# Mutating a nanobody against ribosome-binding factor A

The target is ribosome-binding factor A from a candidate division Zixibacteria bacterium, a protein whose family helps the small ribosomal subunit mature.

Target sequence: MREFSRKDRLSDQIKRETADILQNVLKDPRIGFVTITDVELTNDLRYAKIFYSVLGDESEKAQTGKALSNSLGVIQSELARRLNIRKAPLISFHLDTSAEYGAKMEKLFKKIEEERNERDDEGNSSRE

Starting nanobody: EVQLVESGGGLVQAGGSLRLSCVASGITSDFDNAAWYRQPPGNERDWVATIYGEQTFYADSVKGRFTVSRDNAKNTLYLQMNSLEPEDTATYYCWDGEDKIWGQGTLVTVSS

Here is the predicted structure of the unmutated complex.
């Protein structure tokens, strides 16, 4: 019954609420291409690392990072409004390069699959 | 009874300054996680500034002109507003993140 720890439930909520805040509260077009990929909480629930991915070159990644930094205060306050805990964890944003590589590889595999077009290999399709 | 009371609003000429105060009563708050928001007439409430621990954060539209601070001995959160512009006209609200309560607001009107 304790398979979902309080830390896991809070991490999931922070992930969902942060995504909503970026989309519906900030309304900053530079943030519109951001995906929240993971949230890592400390065991005492005081600090949260929020990982995000951006599809784009290094200039776009830097611009997005600056926009997130500039919005950190509003995100911090909005999370505190939404989380059912007395003191929301202090957040920080971190670029998630592993999600970029995974997406890149998936696109490559889809392209190869389309070029072969008749490879009904069920073993590959079930590997997600 | 827990409440936040803003004060210091009023009418000011463009280029002028005001200092808003937000006093907490009935709560034990050091404003360790607190914010100022504003609601321009007929518009949604917009974020202005946040204080979290020793860090401060500002909306781009007010950065360099506004300063958030606190005085824990007086249980008070402040917003110093300099170089005011007509677009700063709004009702300003303080918010305490620990107790998740809003003040009732103080009106700031900046005339051109």
């Amino acid at each position: 019954m304790r398979e979902f720890s309080r830390k896991d439930r809070l991490s999931d909520q922070i992930k969902r609420e942060t995504a909503d805040i970026l989309q519906n509260v900030l309304k900053d077009p530079r943030i519109g291409f951001v995906t929240i990929t993971d949230v890592e909480l400390t065991n005492d629930l005081r600090y949260a690392k929020i990982f995000y991915s951006v599809l784009g070159d290094e200039s776009e990644k830097a611009q997005t990072g600056k926009a997130l930094s500039n919005s950190l205060g509003v995100i911090q306050s909005e999370l505190a409004r939404r989380l059912n805990i007395r003191k929301a964890p202090l957040i920080s944003f971190h670029l998630d390069t592993s999600a970029e590589y995974g997406a890149k590889m998936e696109k490559l595999f889809k392209k190869i699959e389309e070029e072969r077009n008749e490879r009904d290999d069920e073993g590959n399709s079930s590997r997600e | 009874e827990v409440q936040l009371v803003e004060s210091g609003g009023g009418l000011v000429q463009a280029g002028g300054s005001l200092r808003l105060s937000c006093v907490a009563s009935g709560i034990t708050s050091d404003f360790d996680n607190a914010a100022w928001y504003r609601q321009p007439p007929g518009n949604e409430r917009d974020w202005v500034a946040t204080i979290y621990g020793e860090q401060t954060f500002y909306a781009d539209s007010v950065k360099g002109r506004f300063t958030v601070s606190r005085d824990n001995a007086k249980n008070t959160l402040y917003l110093q507003m300099n170089s005011l512009e007509p677009e700063d006209t709004a009702t300003y609200y303080c918010w305490d993140g620990e107790d998740k309560i809003w003040g009732q607001g103080t009106l700031v009107t900046v005339s051109s």

The site covers a target helix (L72 to R81), the following loop (L83 to P89) and strand residue L90, with R46 on another loop. Numbering is sequential along each chain, rather than by an antibody scheme.

All structures are predicted, and each mutation's effect is inferred from a computed interface score rather than measured. Each design is compared with the template, the best sequence so far.

## Design 1: G97L

G97L is expected to give a weaker binder. The nanobody's G97, in CDR3, only grazes target R86. Leucine adds bulk and restricts the backbone, but the variant has no reliable placement to show whether either matters.

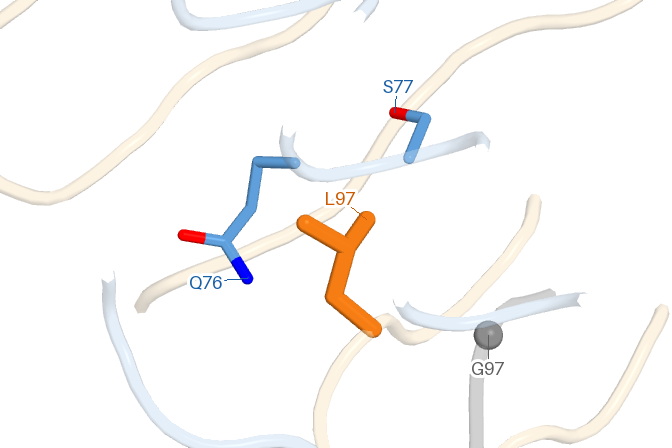
G97L near target Q76 and S77, with the old side chain gray, the new one orange and target residues blue. Each close-up shows one of several predicted models, with close polar atoms joined by dashes; the discussion ignores those that don't recur across predictions.

## Design 2: D99Y

D99Y is inferior by the score. CDR3 residue D99 makes marginal contact with target R86. Tyrosine removes a negative charge near that arginine, a possible cost, though the new binding geometry is uncertain.

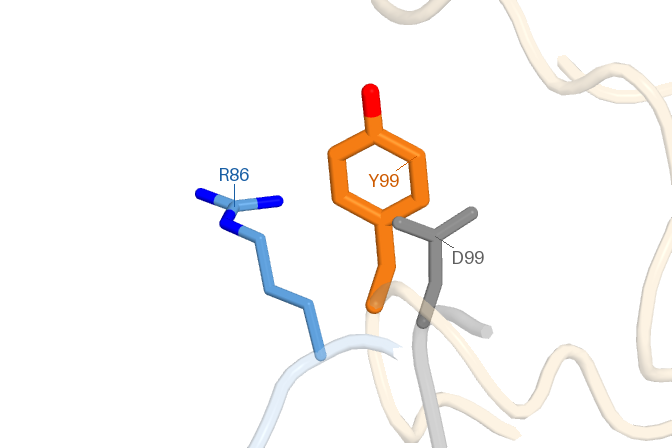
D99Y with target R86.

## Design 3: Y52D

With Y52D, the nanobody is expected to bind more weakly. Y52, in CDR2, rests against target Q76 and L90 and hydrogen-bonds to the backbone of A88 and L90. The variant cannot be placed confidently; aspartate probably lacks the reach and surface for these roles.

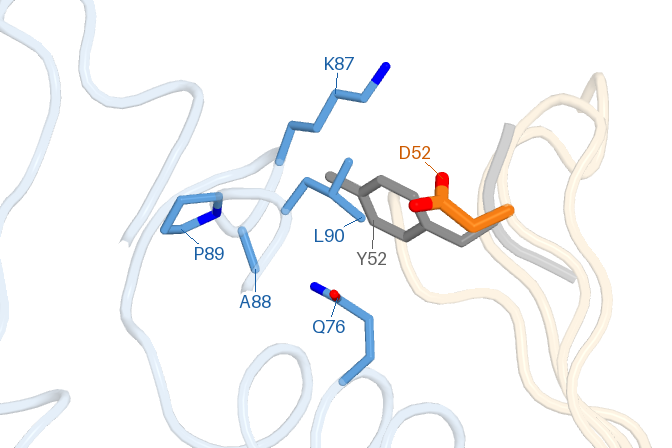
Y52D laid onto the template's pose, with target Q76, K87, A88, P89 and L90.

## Design 4: Q55R

The score puts Q55R below the template. CDR2 residue Q55 brushes target L90. Arginine adds positive charge near an already basic site, but without a dependable model the cause stays open.

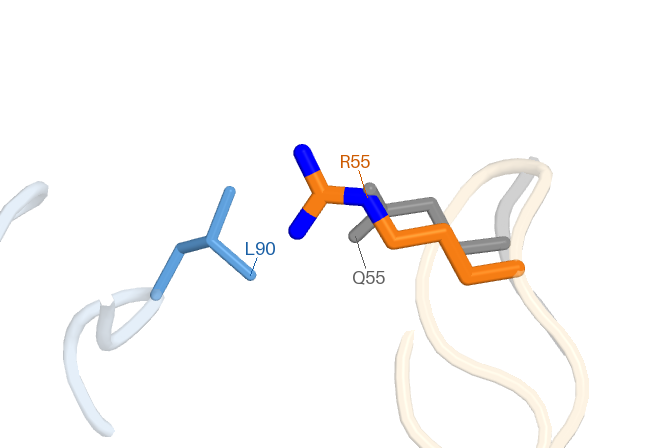
Q55R with target L90.

## Design 5: E98D

E98D yields a weaker predicted binder. In CDR3, E98 forms a salt bridge with target R86. Aspartate keeps the charge but is shorter, so it may reach R86 less easily; its position is unresolved.

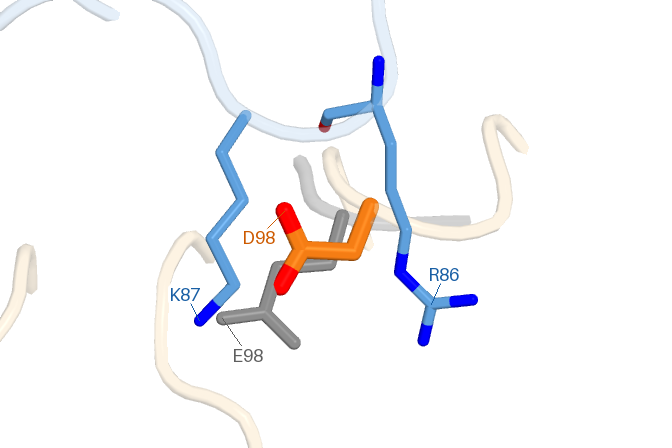
E98D with target R86 and K87.

## Design 6: A35Q

A35Q proves inferior by the score. The small A35 of CDR1 lies at the edge of contact with target S77. Glutamine may crowd the helix, although no trustworthy complex emerges to confirm this.

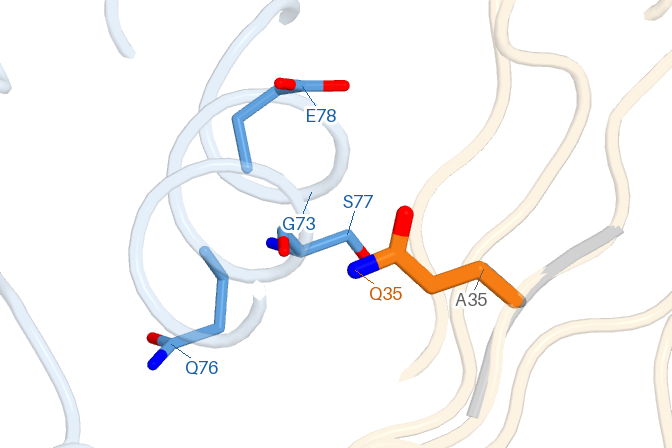
A35Q laid onto the template's pose, with target G73, Q76, S77 and E78.

## Design 7: T50S

Weaker binding is expected from T50S. CDR2 residue T50 hydrogen-bonds to target S77 and the backbone of G73. Serine keeps the hydroxyl, yet docking becomes uncertain, suggesting that threonine's methyl helps orient it or fill space.

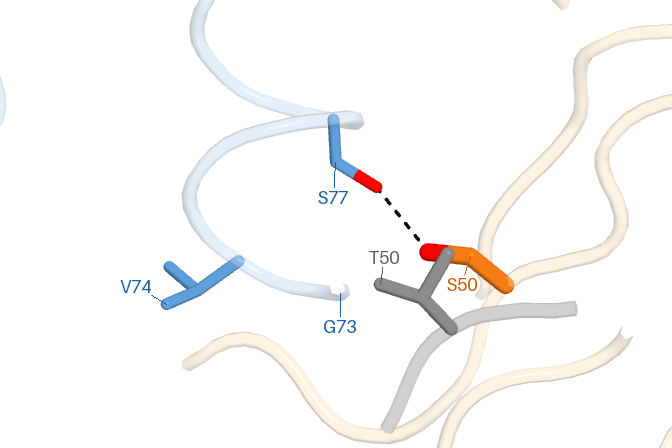
T50S with target G73, V74 and S77.

## Design 8: W95T

W95T is inferior to the template by the score. W95, in CDR3, lies against target A80 and R81. Threonine offers much less nonpolar surface, which may be why the prediction settles on no clear arrangement.

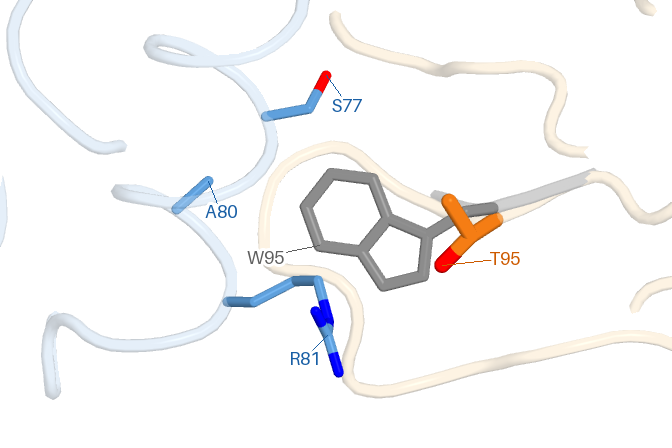
W95T laid onto the template's pose, with target S77, A80 and R81.

## Design 9: Q55R, E98D and D99Y

Together, Q55R, E98D and D99Y make a weaker expected binder. They alter the nanobody's salt bridge to target R86 and its light contacts with L90 and R86. As with each alone, the complex is poorly defined. The starting sequence remains the template.

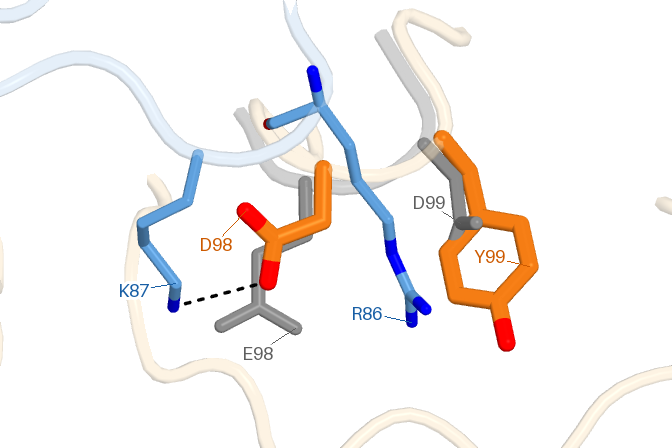
E98D and D99Y with target R86 and K87.

## Design 10: F57W

F57W is expected to be a much stronger binder. In CDR2, both phenylalanine and tryptophan sit against target L72 and G73. Glycine leaves the helix surface open, and the broader ring plausibly covers it better. Elsewhere, the nanobody's E98 gains a salt bridge with target K87. This design becomes the template.

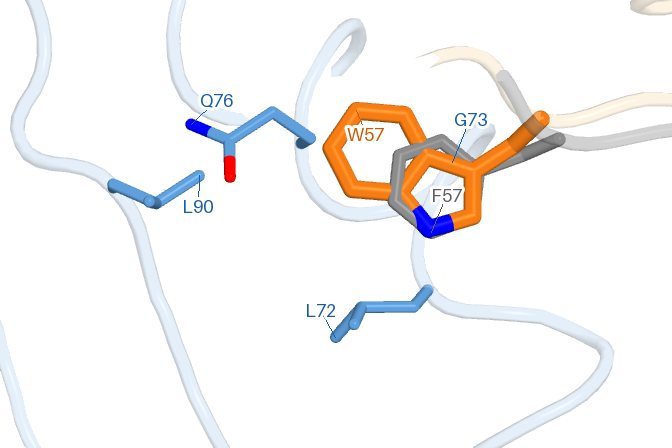
F57W with target L72, G73, Q76 and L90.

## Design 11: D32P

By the score, D32P is far inferior. CDR1 residue D32 forms a salt bridge with target K87, whereas proline makes no lasting contact. The nanobody's Y52 and E98 also lose their contacts with K87. D32 may hold that lysine in place, though proline could also distort CDR1.

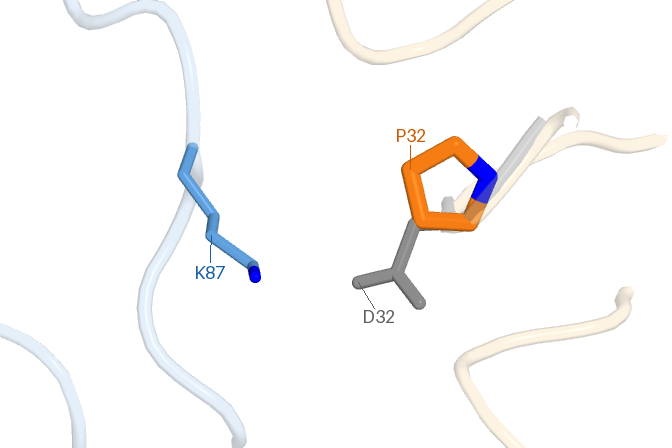
D32P with target K87.

## Design 12: E98D

On the W57 template, E98D is superior by the score and is carried forward. The nanobody's E98 forms salt bridges with target R86 and K87; D98 lies against both but keeps only the K87 bridge. Binder Y52 loses contact with K87, and K100 loses a hydrogen bond to the target's L83 backbone.

These contacts do not explain the gain. The contrast with design 5 shows that a mutation's outcome can depend on its template.

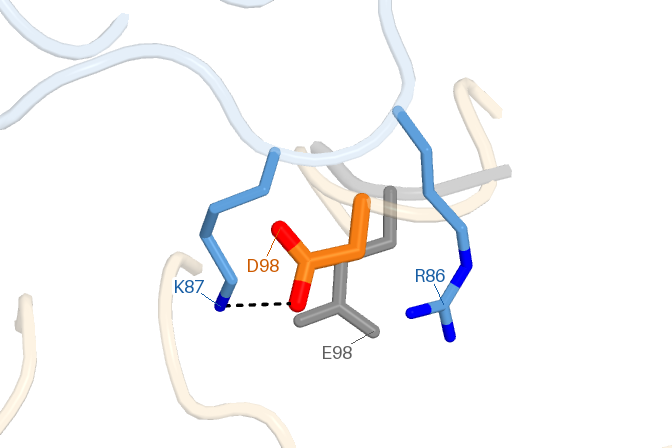
E98D with target R86 and K87.

## Design 13: A35N

A35N is predicted to be a weaker binder. Asparagine turns alanine's faint contact with target S77 into a hydrogen bond, while binder D30 gains a salt bridge with K87 and W95 gains contact with A80. However, binder Y52 loses its contact with P89 and its hydrogen bond to the L90 backbone, and W102 leaves R81. As with glutamine, extra bulk here may displace the nanobody.

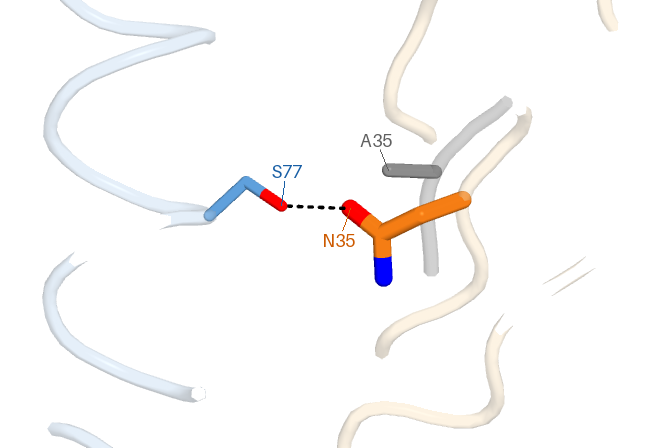
A35N with target S77.

## Design 14: Y52D

On the current template, Y52D is far inferior by the score. The binder's tyrosine covers target Q76, P89 and L90 and hydrogen-bonds to the A88 and L90 backbone. Aspartate again leaves no credible docking, supporting an anchoring role for Y52.

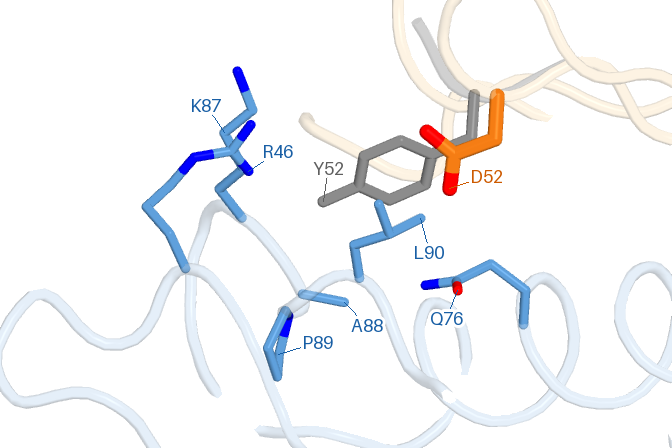
Y52D with target R46, Q76, K87, A88, P89 and L90.

## Design 15: W95I, G97L and D99Y

Combining W95I, G97L and D99Y gives a stronger expected binder, which becomes the template. In CDR3, I95 preserves tryptophan's contact with target R81. L97 settles against S77 and A80, where glycine only skimmed A80 and R86. Y99 trades aspartate's salt bridge with R86 for packing against it.

Nonpolar surfaces can suit alanine and the hydrocarbon stems of arginines, but no single mutation can take the credit. G97L and D99Y each scored worse alone on the starting sequence, so their new surroundings probably matter.

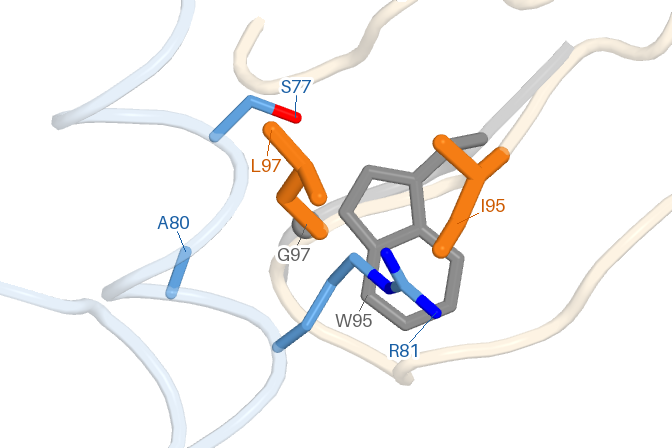
G97L and W95I with target S77, A80 and R81.

## Design 16: A35Q, L97G and K100D

A much weaker binder is expected from A35Q, L97G and K100D together. A35Q adds bulk beside target S77, and L97G removes the side chain resting on S77 and A80. K100D replaces a CDR3 lysine that lies against R81 and hydrogen-bonds to the A80 and I85 backbone; aspartate cannot donate those bonds. The variant has no reliable placement, and the loss cannot be assigned to one mutation.

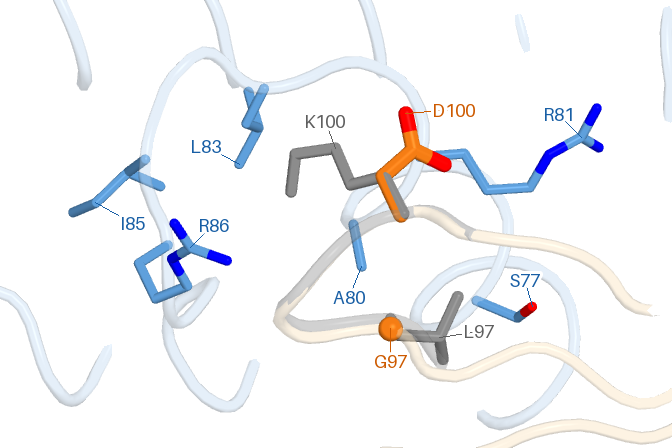
K100D and L97G laid onto the template's pose, with target S77, A80, R81, L83, I85 and R86.

## The final design

Design 15 is the best overall, carrying F57W, W95I, G97L, E98D and D99Y. It is far superior to the start by the score, and its interface is predicted with confidence.

Final sequence: EVQLVESGGGLVQAGGSLRLSCVASGITSDFDNAAWYRQPPGNERDWVATIYGEQTWYADSVKGRFTVSRDNAKNTLYLQMNSLEPEDTATYYCIDLDYKIWGQGTLVTVSS

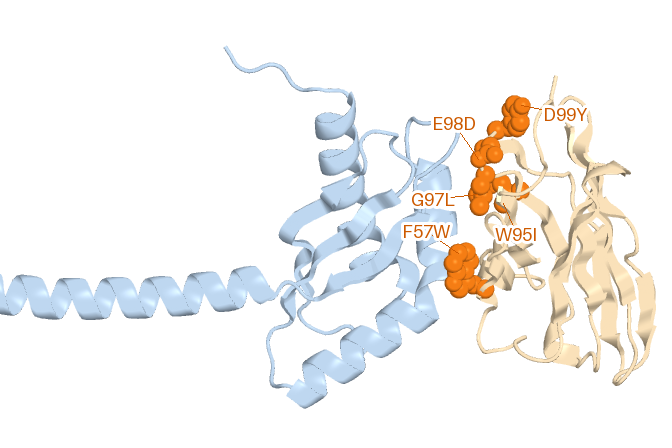
The final complex, with the target pale blue, the nanobody pale orange and side chains that differ from the start as orange spheres.

## What this target wants

The predictions favor large aromatics in the binder's CDR2: W57 over target L72, G73, Q76 and L90, and Y52 hydrogen-bonding to the A88 and L90 backbone. Along the helix, they favor threonine at binder position 50 and a small alanine at 35. Framework residues Y37, W47 and W102 also contact this helix, but are untested.

Target K87 is best met by the binder's acidic D32 and, with W57 present, D98. In that setting, I95, L97 and Y99 are favored as a group against target S77, A80, R81 and R86, while binder K100 supplies backbone hydrogen bonds.

The predictions argue against aspartate at binder position 52, proline at 32 and amide side chains at 35. On the starting sequence, they also disfavor serine at 50, arginine at 55 and threonine at 95. Avoid judging a mutation by one new hydrogen bond, or on one template alone.